# A minibinder against the ferredoxin of naphthalene 1,2-dioxygenase

The binder covered a surface of short strands and loops, where an exposed hydrophobic patch lay beside a run of acidic residues. This surface belonged to the target, the ferredoxin component of the naphthalene 1,2-dioxygenase system from Pseudomonadota.

Target sequence: MTQWLDAAALDDIEDEDVMRFDHAGHTYAIYRVDGHVYASDGLCTHEHVHLSDGFVMGHVIECPKHNGRFDIRDGRPLCAPVCEKLKTYPAKVADGRILIEV

Starting design, a helical minibinder of 68 residues: QLRLTREGFDVMMRRFARSPRMRRRFERVAREAGLPVDSPEGLLYFLQKDQPSLLRKFRAQFPQFFRQ

The two are predicted to dock like this:
Amino acid sequence: MTQWLDAAALDDIEDEDVMRFDHAGHTYAIYRVDGHVYASDGLCTHEHVHLSDGFVMGHVIECPKHNGRFDIRDGRPLCAPVCEKLKTYPAKVADGRILIEV
Amino acid sequence: QLRLTREGFDVMMRRFARSPRMRRRFERVAREAGLPVDSPEGLLYFLQKDQPSLLRKFRAQFPQFFRQ
């Protein structure tokens, strides 16, 4: 069973940026890129670091500590040291709010 | 007065290679301010004016690229 969560206002996140969203003991990362929103697990699969402290450039999120990179759209790892896909979640904008399906 | 090193400029420019949109915004803002687009001063101006969240994260991760 899944549900849509209200994660943030769209205006809380700048374009080409990422923010942290915590819910029910789980951390997510919320991205805004080129007018679209995306969501993933908030911790890098290689290390327990927050992707929200990383760098968004285009559709790529770079882990803040180890230069690990993922495609934000599908979680695909793009280079060493990361090898595991980042779990992503459907995300959409409704009435100025970012919703994610978890 | 905060200053960005040449090394910091180079690191950020490699990241901008993944975002042509960000690179074009940087170049436009620097040119409008009369600053060279191949300069740490132009990049720092851009980050301070247009990209404060990116500057904060970059400085936090790479304090060695910044001087007072």
């Amino acid at each position: 069973m899944t549900q849509w969560l209200d994660a943030a206002a769209l205006d809380d996140i700048e374009d080409e940026d990422v923010m942290r969203f915590d819910h029910a003991g789980h951390t997510y990362a919320i991205y805004r890129v080129d007018g679209h929103v995306y969501a993933s697990d908030g911790l890098c699969t290689h290390e327990h670091v927050h992707l929200s402290d990383g760098f968004v450039m285009g559709h790529v999120i770079e882990c803040p500590k180890h230069n690990g990179r993922f495609d934000i759209r599908d979680g695909r790892p793009l280079c060493a040291p990361v090898c595991e896909k980042l779990k992503t979640y459907p995300a959409k904008v409704a009435d100025g709010r970012i919703l994610i399906e978890v | 007065q905060l200053r960005l090193t040449r090394e910091g400029f180079d690191v950020m420019m490699r990241r901008f290679a993944r975002s042509p949109r960000m690179r074009r915004r940087f170049e436009r803002v620097a040119r409008e301010a009369g600053l060279p687009v191949d300069s740490p001063e132009g990049l720092l101006y851009f980050l301070q004016k247009d990209q404060p969240s990116l500057l904060r994260k970059f400085r936090a991760q790479f304090p060695q690229f910044f001087r007072q």

All structures and binding outcomes here were computed predictions, not laboratory measurements.

The patch comprised target F55, M57 and V60, and the acidic edge ran from target E14 to D17. Below, target residues are always marked as such, and all others belong to the binder. Each candidate was made from the reference, meaning the best design up to that point.

## The hydrophobic patch and the acidic edge

Candidate 1 carried F to M at position 16 and F to Y at position 62. The predicted effect on affinity was beneficial. In helix 1, M16 lay against target M57, as the phenylalanine had. Loop residue 62 went from grazing target F55 to grazing target N67, and R21 gained a salt bridge to target D34. These small shifts did not reveal which mutation mattered. Both were carried forward in the new reference.

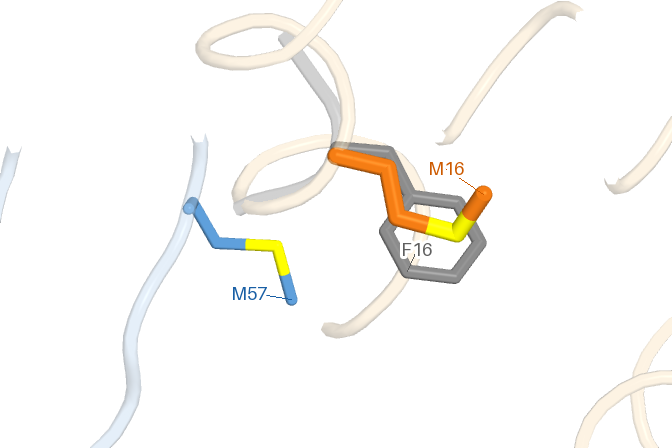
F to M at position 16 beside target M57, with the old side chain in gray, the new one in orange and the target in blue. Dashes in these pictures mark polar contacts in a single prediction; the text goes by what most predictions agree on, which may be fewer bonds.

Candidate 2 changed Q to K at position 51. Modelled affinity for the target was greatly improved. The loop glutamine had only brushed target E14 and D15. Lysine formed a salt bridge with target E14 and hydrogen bonds to the backbone of target D15 and E16. Elsewhere, S53 gained a backbone hydrogen bond to target E14, and Y62 settled against target F55 as K57 left it. An amine on a flexible chain probably suited this edge because it could engage both a carboxylate and backbone carbonyls. This candidate became the reference.

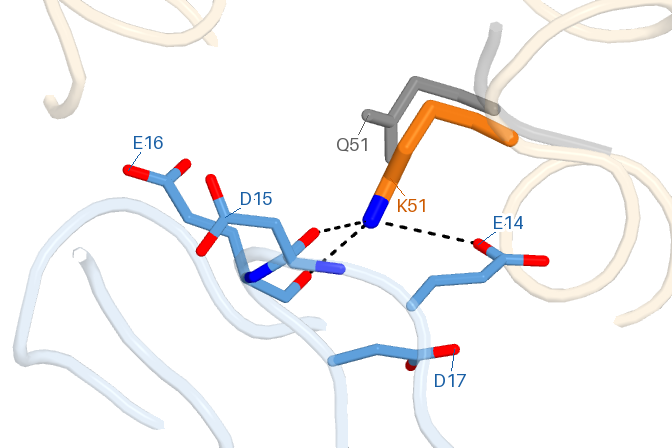
Q to K at position 51, with target E14, D15, E16 and D17.

Candidate 3 combined R to G at position 15 with K to R at position 57. The computed consequence for complex formation was a loss. R15 had rested on target M57 and paired with target E62; glycine hardly reached the former, and M16 also came away from it. R57 kept the salt bridge to target D17 and the bond to the backbone of target G54, but not the one to target S52. Either the missing side chain in helix 1 or the bulkier cation in helix 4 could have been responsible. Neither was kept.

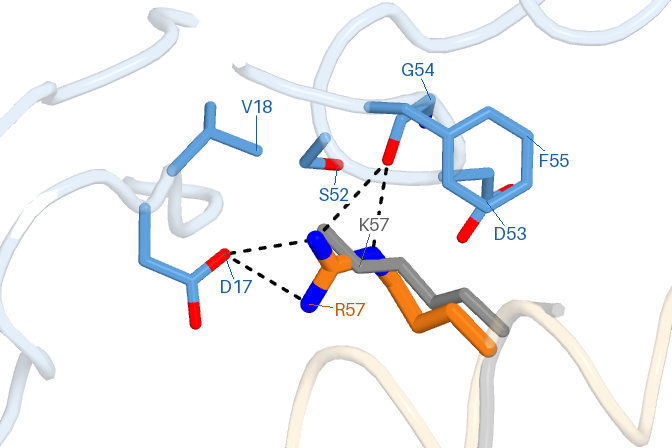
K to R at position 57, with target D17, S52, D53 and G54.

## Around target E14, D15 and D34

Candidate 4 carried R to Q at position 21, D to P at position 50 and K to D at position 51. It was expected to bind far more weakly than the reference. The variant could not be placed reliably on the target, so its contacts were unknown. In the reference, R21 had paired with target D15 and D34, and K51 with target E14. Removing both cations and facing the acidic edge with an aspartate plausibly caused repulsion, and proline may have distorted helix 3. The reference stayed.

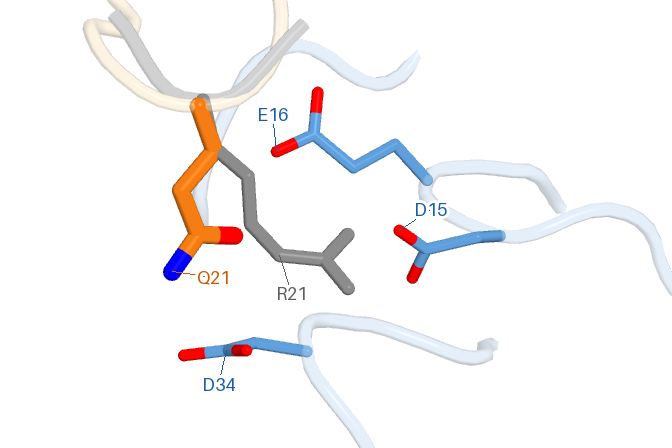
R to Q at position 21, with the variant overlaid on the reference pose near target D15, E16 and D34.

Candidate 5 changed S to R at position 19, K to R at position 51 and Q to R at position 61. The predicted effect on affinity was strongly detrimental. R19 turned a hydrogen bond with target E16 into a salt bridge, and R51 paired with target D17 as well as E14. However, position 51 lost its bond to the backbone of target D15, and position 61 left target P64. M16 came off target M57, while the salt bridges from R18 to target E62 and from R21 to target D15 disappeared. The arginines may have won their new pairings at the expense of the overall fit, and were dropped.

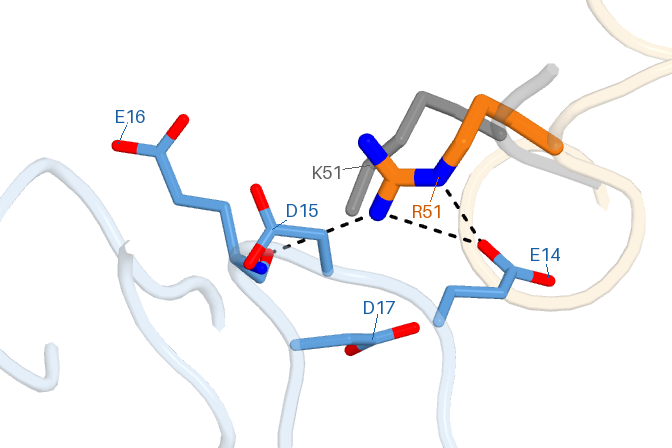
K to R at position 51, with target E14, D15, E16 and D17.

Candidate 6 carried R to L at position 21 and D to I at position 50. Computed affinity was reduced. Leucine still leaned on target D34 but could not replace the arginine's salt bridges to target D15 and D34, and R25 lost its own pairing with target D15. Position 50 only skimmed target E14 before and after. The contacts pointed to the lost charge at position 21, although that mutation was not isolated. The reference was retained.

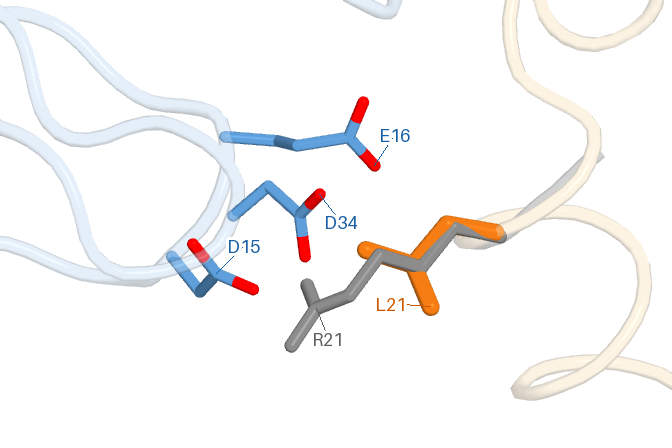
R to L at position 21, with target D15, E16 and D34.

Candidate 7 combined R to D at position 21 with F to V at position 58. The modelled consequence for complex formation was a large loss. D21 put a negative charge near target D34, where a salt bridge had been, and R25 again parted from target D15. V58 still met target F55, as the phenylalanine had, but L54 lost contact with target M57. Charge repulsion and thinner hydrophobic cover could both have contributed. Neither mutation was carried forward.

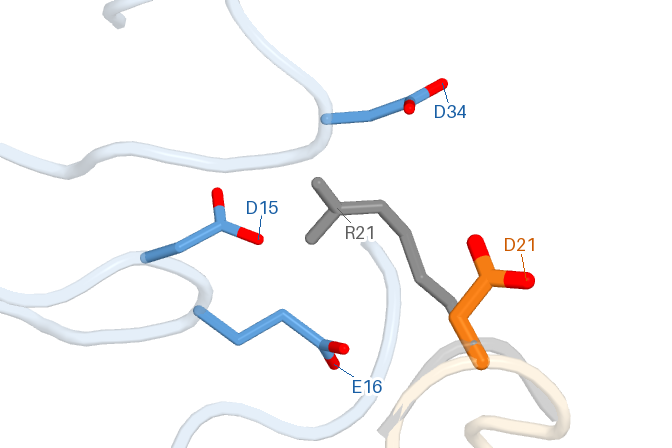
R to D at position 21, with target D15, E16 and D34.

## The binder's helices and connecting loops

Candidate 8 changed V to F at position 11, R to E at position 14 and R to I at position 18, all in helix 1. It was expected to bind more tightly than the reference. F11 reached target F55, whereas valine had made no lasting contact. R18 had paired with target E62 while sitting near the like charge of target R69; isoleucine instead lay across target M57 and V60. Position 14 stayed off the interface, and R15 drew closer to target E62 and R69. Fuller coverage of the hydrophobic patch was a likely explanation, though no single mutation could be credited. All three entered the new reference.

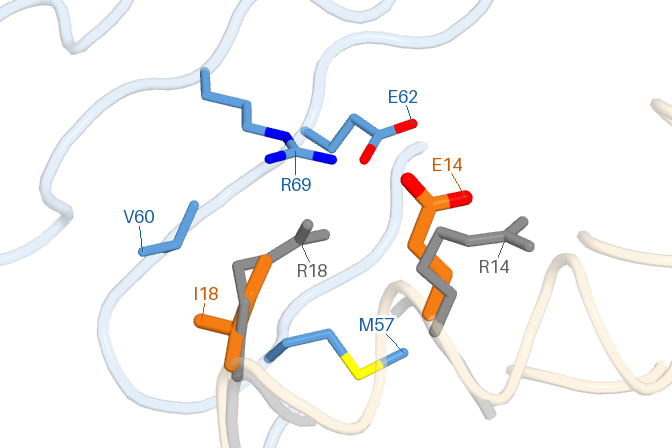
R to I at position 18 and R to E at position 14, with target M57, V60, E62 and R69.

Candidate 9 carried M to L at position 12 and S to R at position 53. The predicted effect on affinity was detrimental. Position 12 only grazed target M57 in either form. R53 replaced serine's hydrogen bond to target D17 with a salt bridge and reached the backbone of target V18, but lost the backbone hydrogen bond to target E14. Although Q61 gained contact with target F55 and P64, F11 and R15 left target F55, and M16 left target M57. This loosening of helix 1 may have outweighed the additions, and the candidate was set aside.

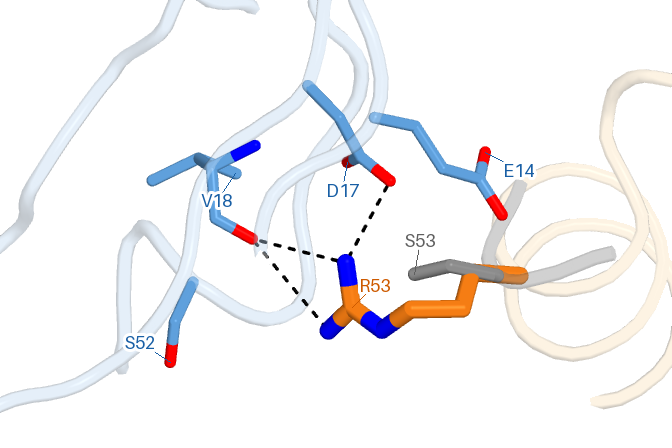
S to R at position 53, with target E14, D17, V18 and S52.

Candidate 10 changed R to S at position 21, K to Y at position 51 and S to R at position 53. Modelled affinity was sharply reduced. S21 gave up the salt bridges to target D15, E16 and D34, and Y51 merely brushed the stretch where lysine had been anchored. R53 paired with target D17 and bonded to the backbone of target D12, but helix 1 lost the same packing as in candidate 9. A cation added at position 53 apparently could not substitute for those removed. The reference stood.

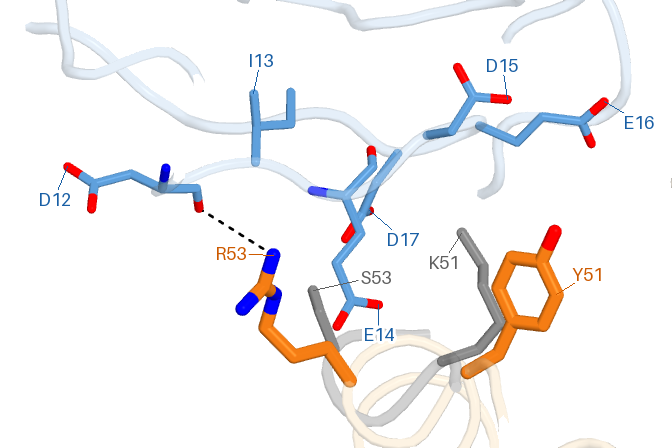
S to R at position 53 and K to Y at position 51, with target residues D12 through D17.

Candidate 11 combined F to L at position 11 with R to M at position 15. For complex formation, the prediction showed essentially no difference. L11 no longer reached target F55, although Q61 now did. M15 lay on target F55 and M57 as arginine had, but had neither its salt bridge to target E62 nor its like charge near target R69. This suggested that much of the arginine's value lay in its long aliphatic stem, and that the ring at position 11 was not essential. The reference was unchanged.

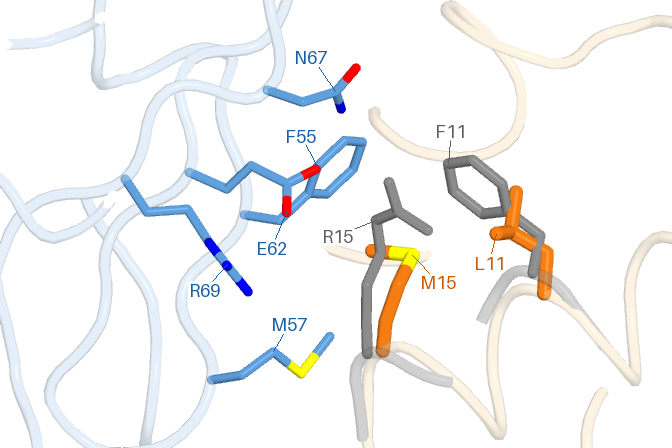
R to M at position 15 and F to L at position 11, with target F55, M57, E62 and R69.

Candidate 12 changed F to Y at position 58. It was expected to bind more weakly than the reference. Either ring reached from helix 4 to target F55, but with tyrosine, F11 and R15 lost that same partner and M16 lost target M57. The hydroxyl may have been hard to accommodate in this nonpolar cluster, nudging helix 1 aside. F58 was kept.

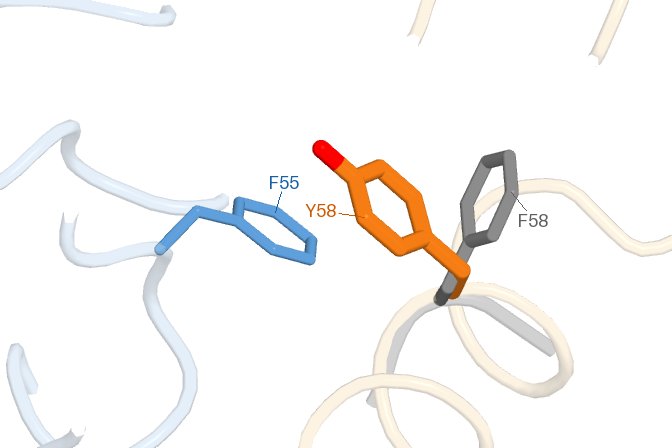
F to Y at position 58, with target F55.

Candidate 13 carried P to S at position 36 and D to G at position 50. No appreciable effect on affinity was predicted. Loop position 36 stayed clear of the target, and position 50, at the end of helix 3, made only glancing contact with target E14 either way. Both seemed peripheral, and the mutations were not adopted.

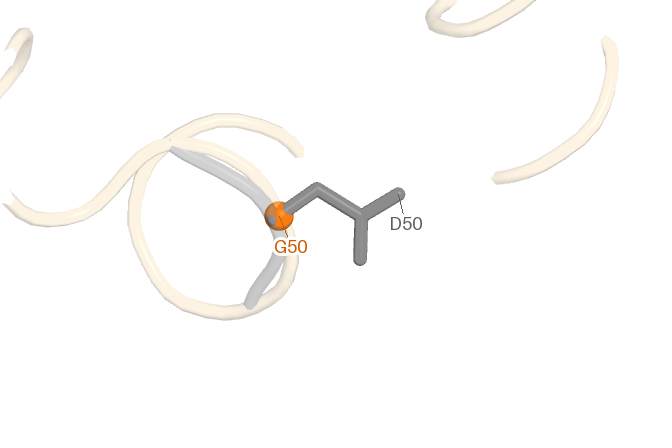
D to G at position 50, with no target residue near enough to be drawn.

## Target D17 and the strands around M57

Candidate 14 changed K to L at position 57. Predicted affinity was greatly reduced. Lysine had paired with target D17, rested on target D53 and donated hydrogen bonds to the backbone of target S52 and G54. No dependable binding arrangement emerged for the variant. Leucine has neither a charge nor a side-chain donor, so helix 4 had probably lost a polar anchor. K57 stayed.

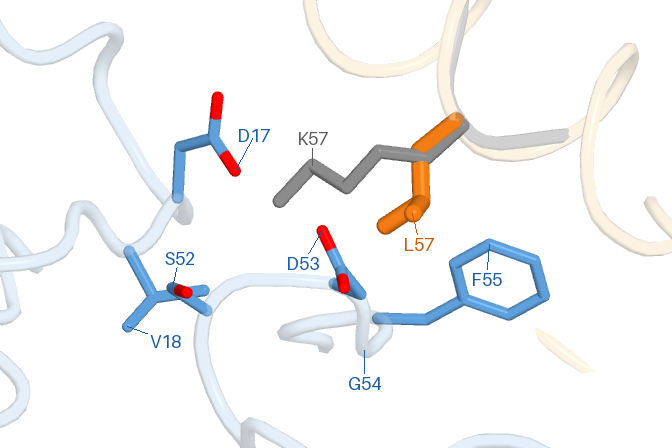
K to L at position 57, with the variant overlaid on the reference pose near target D17, S52, D53 and G54.

Candidate 15 changed M to N at position 22. The computed consequence for complex formation was a large loss. From helix 2, methionine had spanned target E16 and M57. Asparagine stayed against target E16 and added a hydrogen bond to it, but fell short of target M57. M16 also left target M57, and I18 left target V60. The new polar bond seemed poor compensation for the lost nonpolar packing, and M22 was retained.

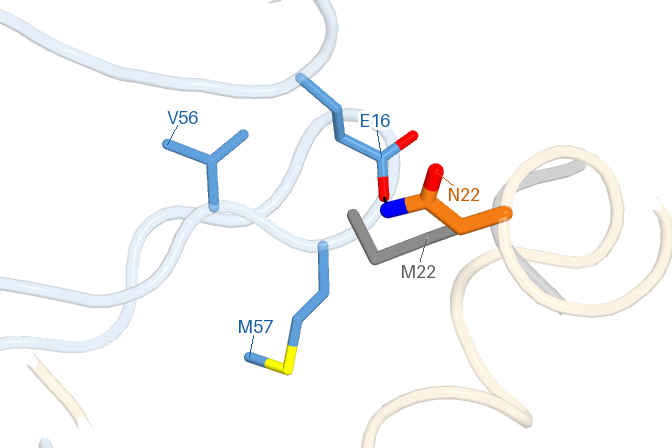
M to N at position 22, with target E16, V56 and M57.

Candidate 16 combined R to W at position 15 with K to N at position 51. It was expected to bind far more weakly than the reference. Tryptophan spread over target F55, M57, V60, E62 and R69 without the arginine's salt bridge, and F11 came off target F55. N51 kept none of the lysine's contacts with the acidic edge, and R21 lost its pairing with target E16. Given candidate 2, removing K51 was probably costly, while the tryptophan's share remained unknown. Both mutations were discarded.

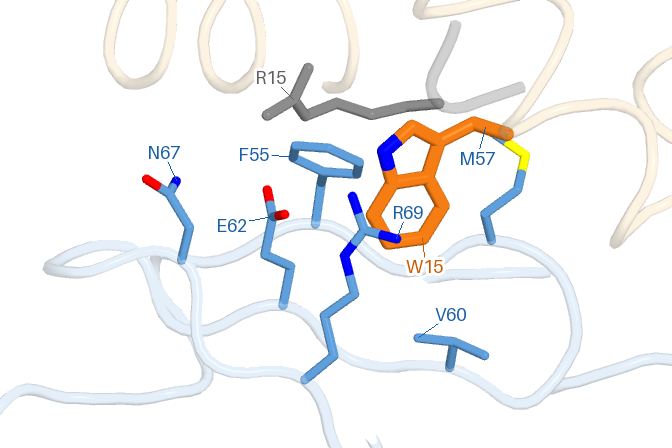
R to W at position 15, with target F55, M57, V60, E62 and R69.

Candidate 17 carried M to F at position 16 and L to K at position 54. The modelled effect on affinity was strongly detrimental. The restored phenylalanine did not hold the methionine's contact with target M57. K54 abandoned the leucine's place on target F55 and bonded to the backbone of target E16 and V56. R15 and M22 also lost packing on the patch, and K51 lost its salt bridge to target E14. A charge in this nonpolar position may have rearranged the interface, but the mutations were not separated. The reference stayed.

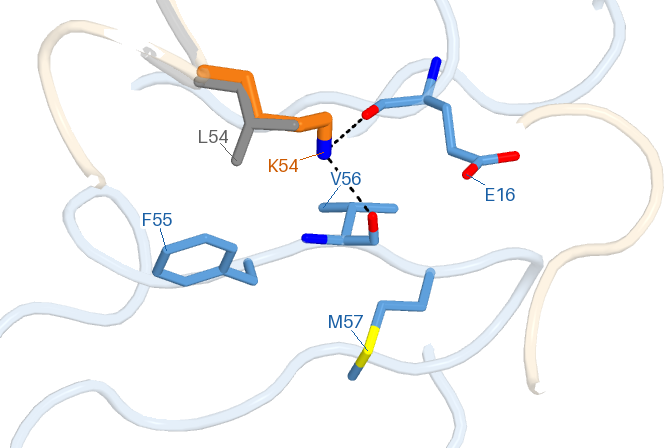
L to K at position 54, with target E16, F55, V56 and M57.

Candidate 18 changed R to H at position 15. Computed affinity was greatly reduced. Histidine made only a backbone hydrogen bond to target R69, giving up the packing on target F55 and M57 and the salt bridge to target E62. F11 and I18 also lifted off the patch. Since methionine had been tolerated here, the likelier problem was that a short, polar ring could not lie along the surface as a flexible chain did. R15 was kept.

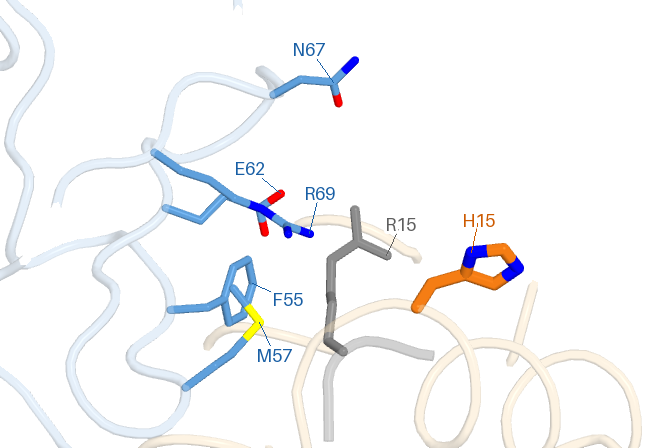
R to H at position 15, with target F55, M57, E62 and R69.

## The whole interface

The best design overall was candidate 8, which added F11, E14 and I18 to the M16, Y62 and K51 already carried forward. It was predicted to bind far better than the starting design, and its interface was modelled with confidence.

Final sequence: QLRLTREGFDFMMERMAISPRMRRRFERVAREAGLPVDSPEGLLYFLQKDKPSLLRKFRAQYPQFFRQ

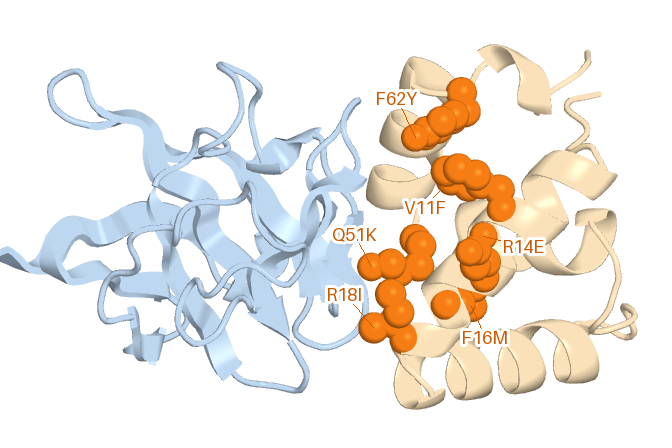
The final complex, with the target in pale blue, the binder in pale orange and side chains that differ from the start as orange spheres.

Along the acidic edge, the predictions favored precisely placed cations. Single mutations supported K51 at target E14 and K57 at target D17, each combining a salt bridge with hydrogen bonds to the target backbone. R21, facing target D15, E16 and D34, and the small S53 also appeared preferred, though they were only ever changed alongside other positions.

Over target F55, M57 and V60, the predictions favored continuous nonpolar cover. The clearest cases were M22, F58 and a long, flexible chain such as arginine or methionine at position 15. M16, I18 and L54 had support only from combined mutations, while positions 11, 36 and 50 tolerated some change.

The predictions disfavored acidic or neutral replacements for the anchoring cations, and short or polar substitutions on the patch. Candidates with extra arginines also fared worse despite new salt bridges. Added polar contacts tended not to pay when helix 1 lost its packing on the target.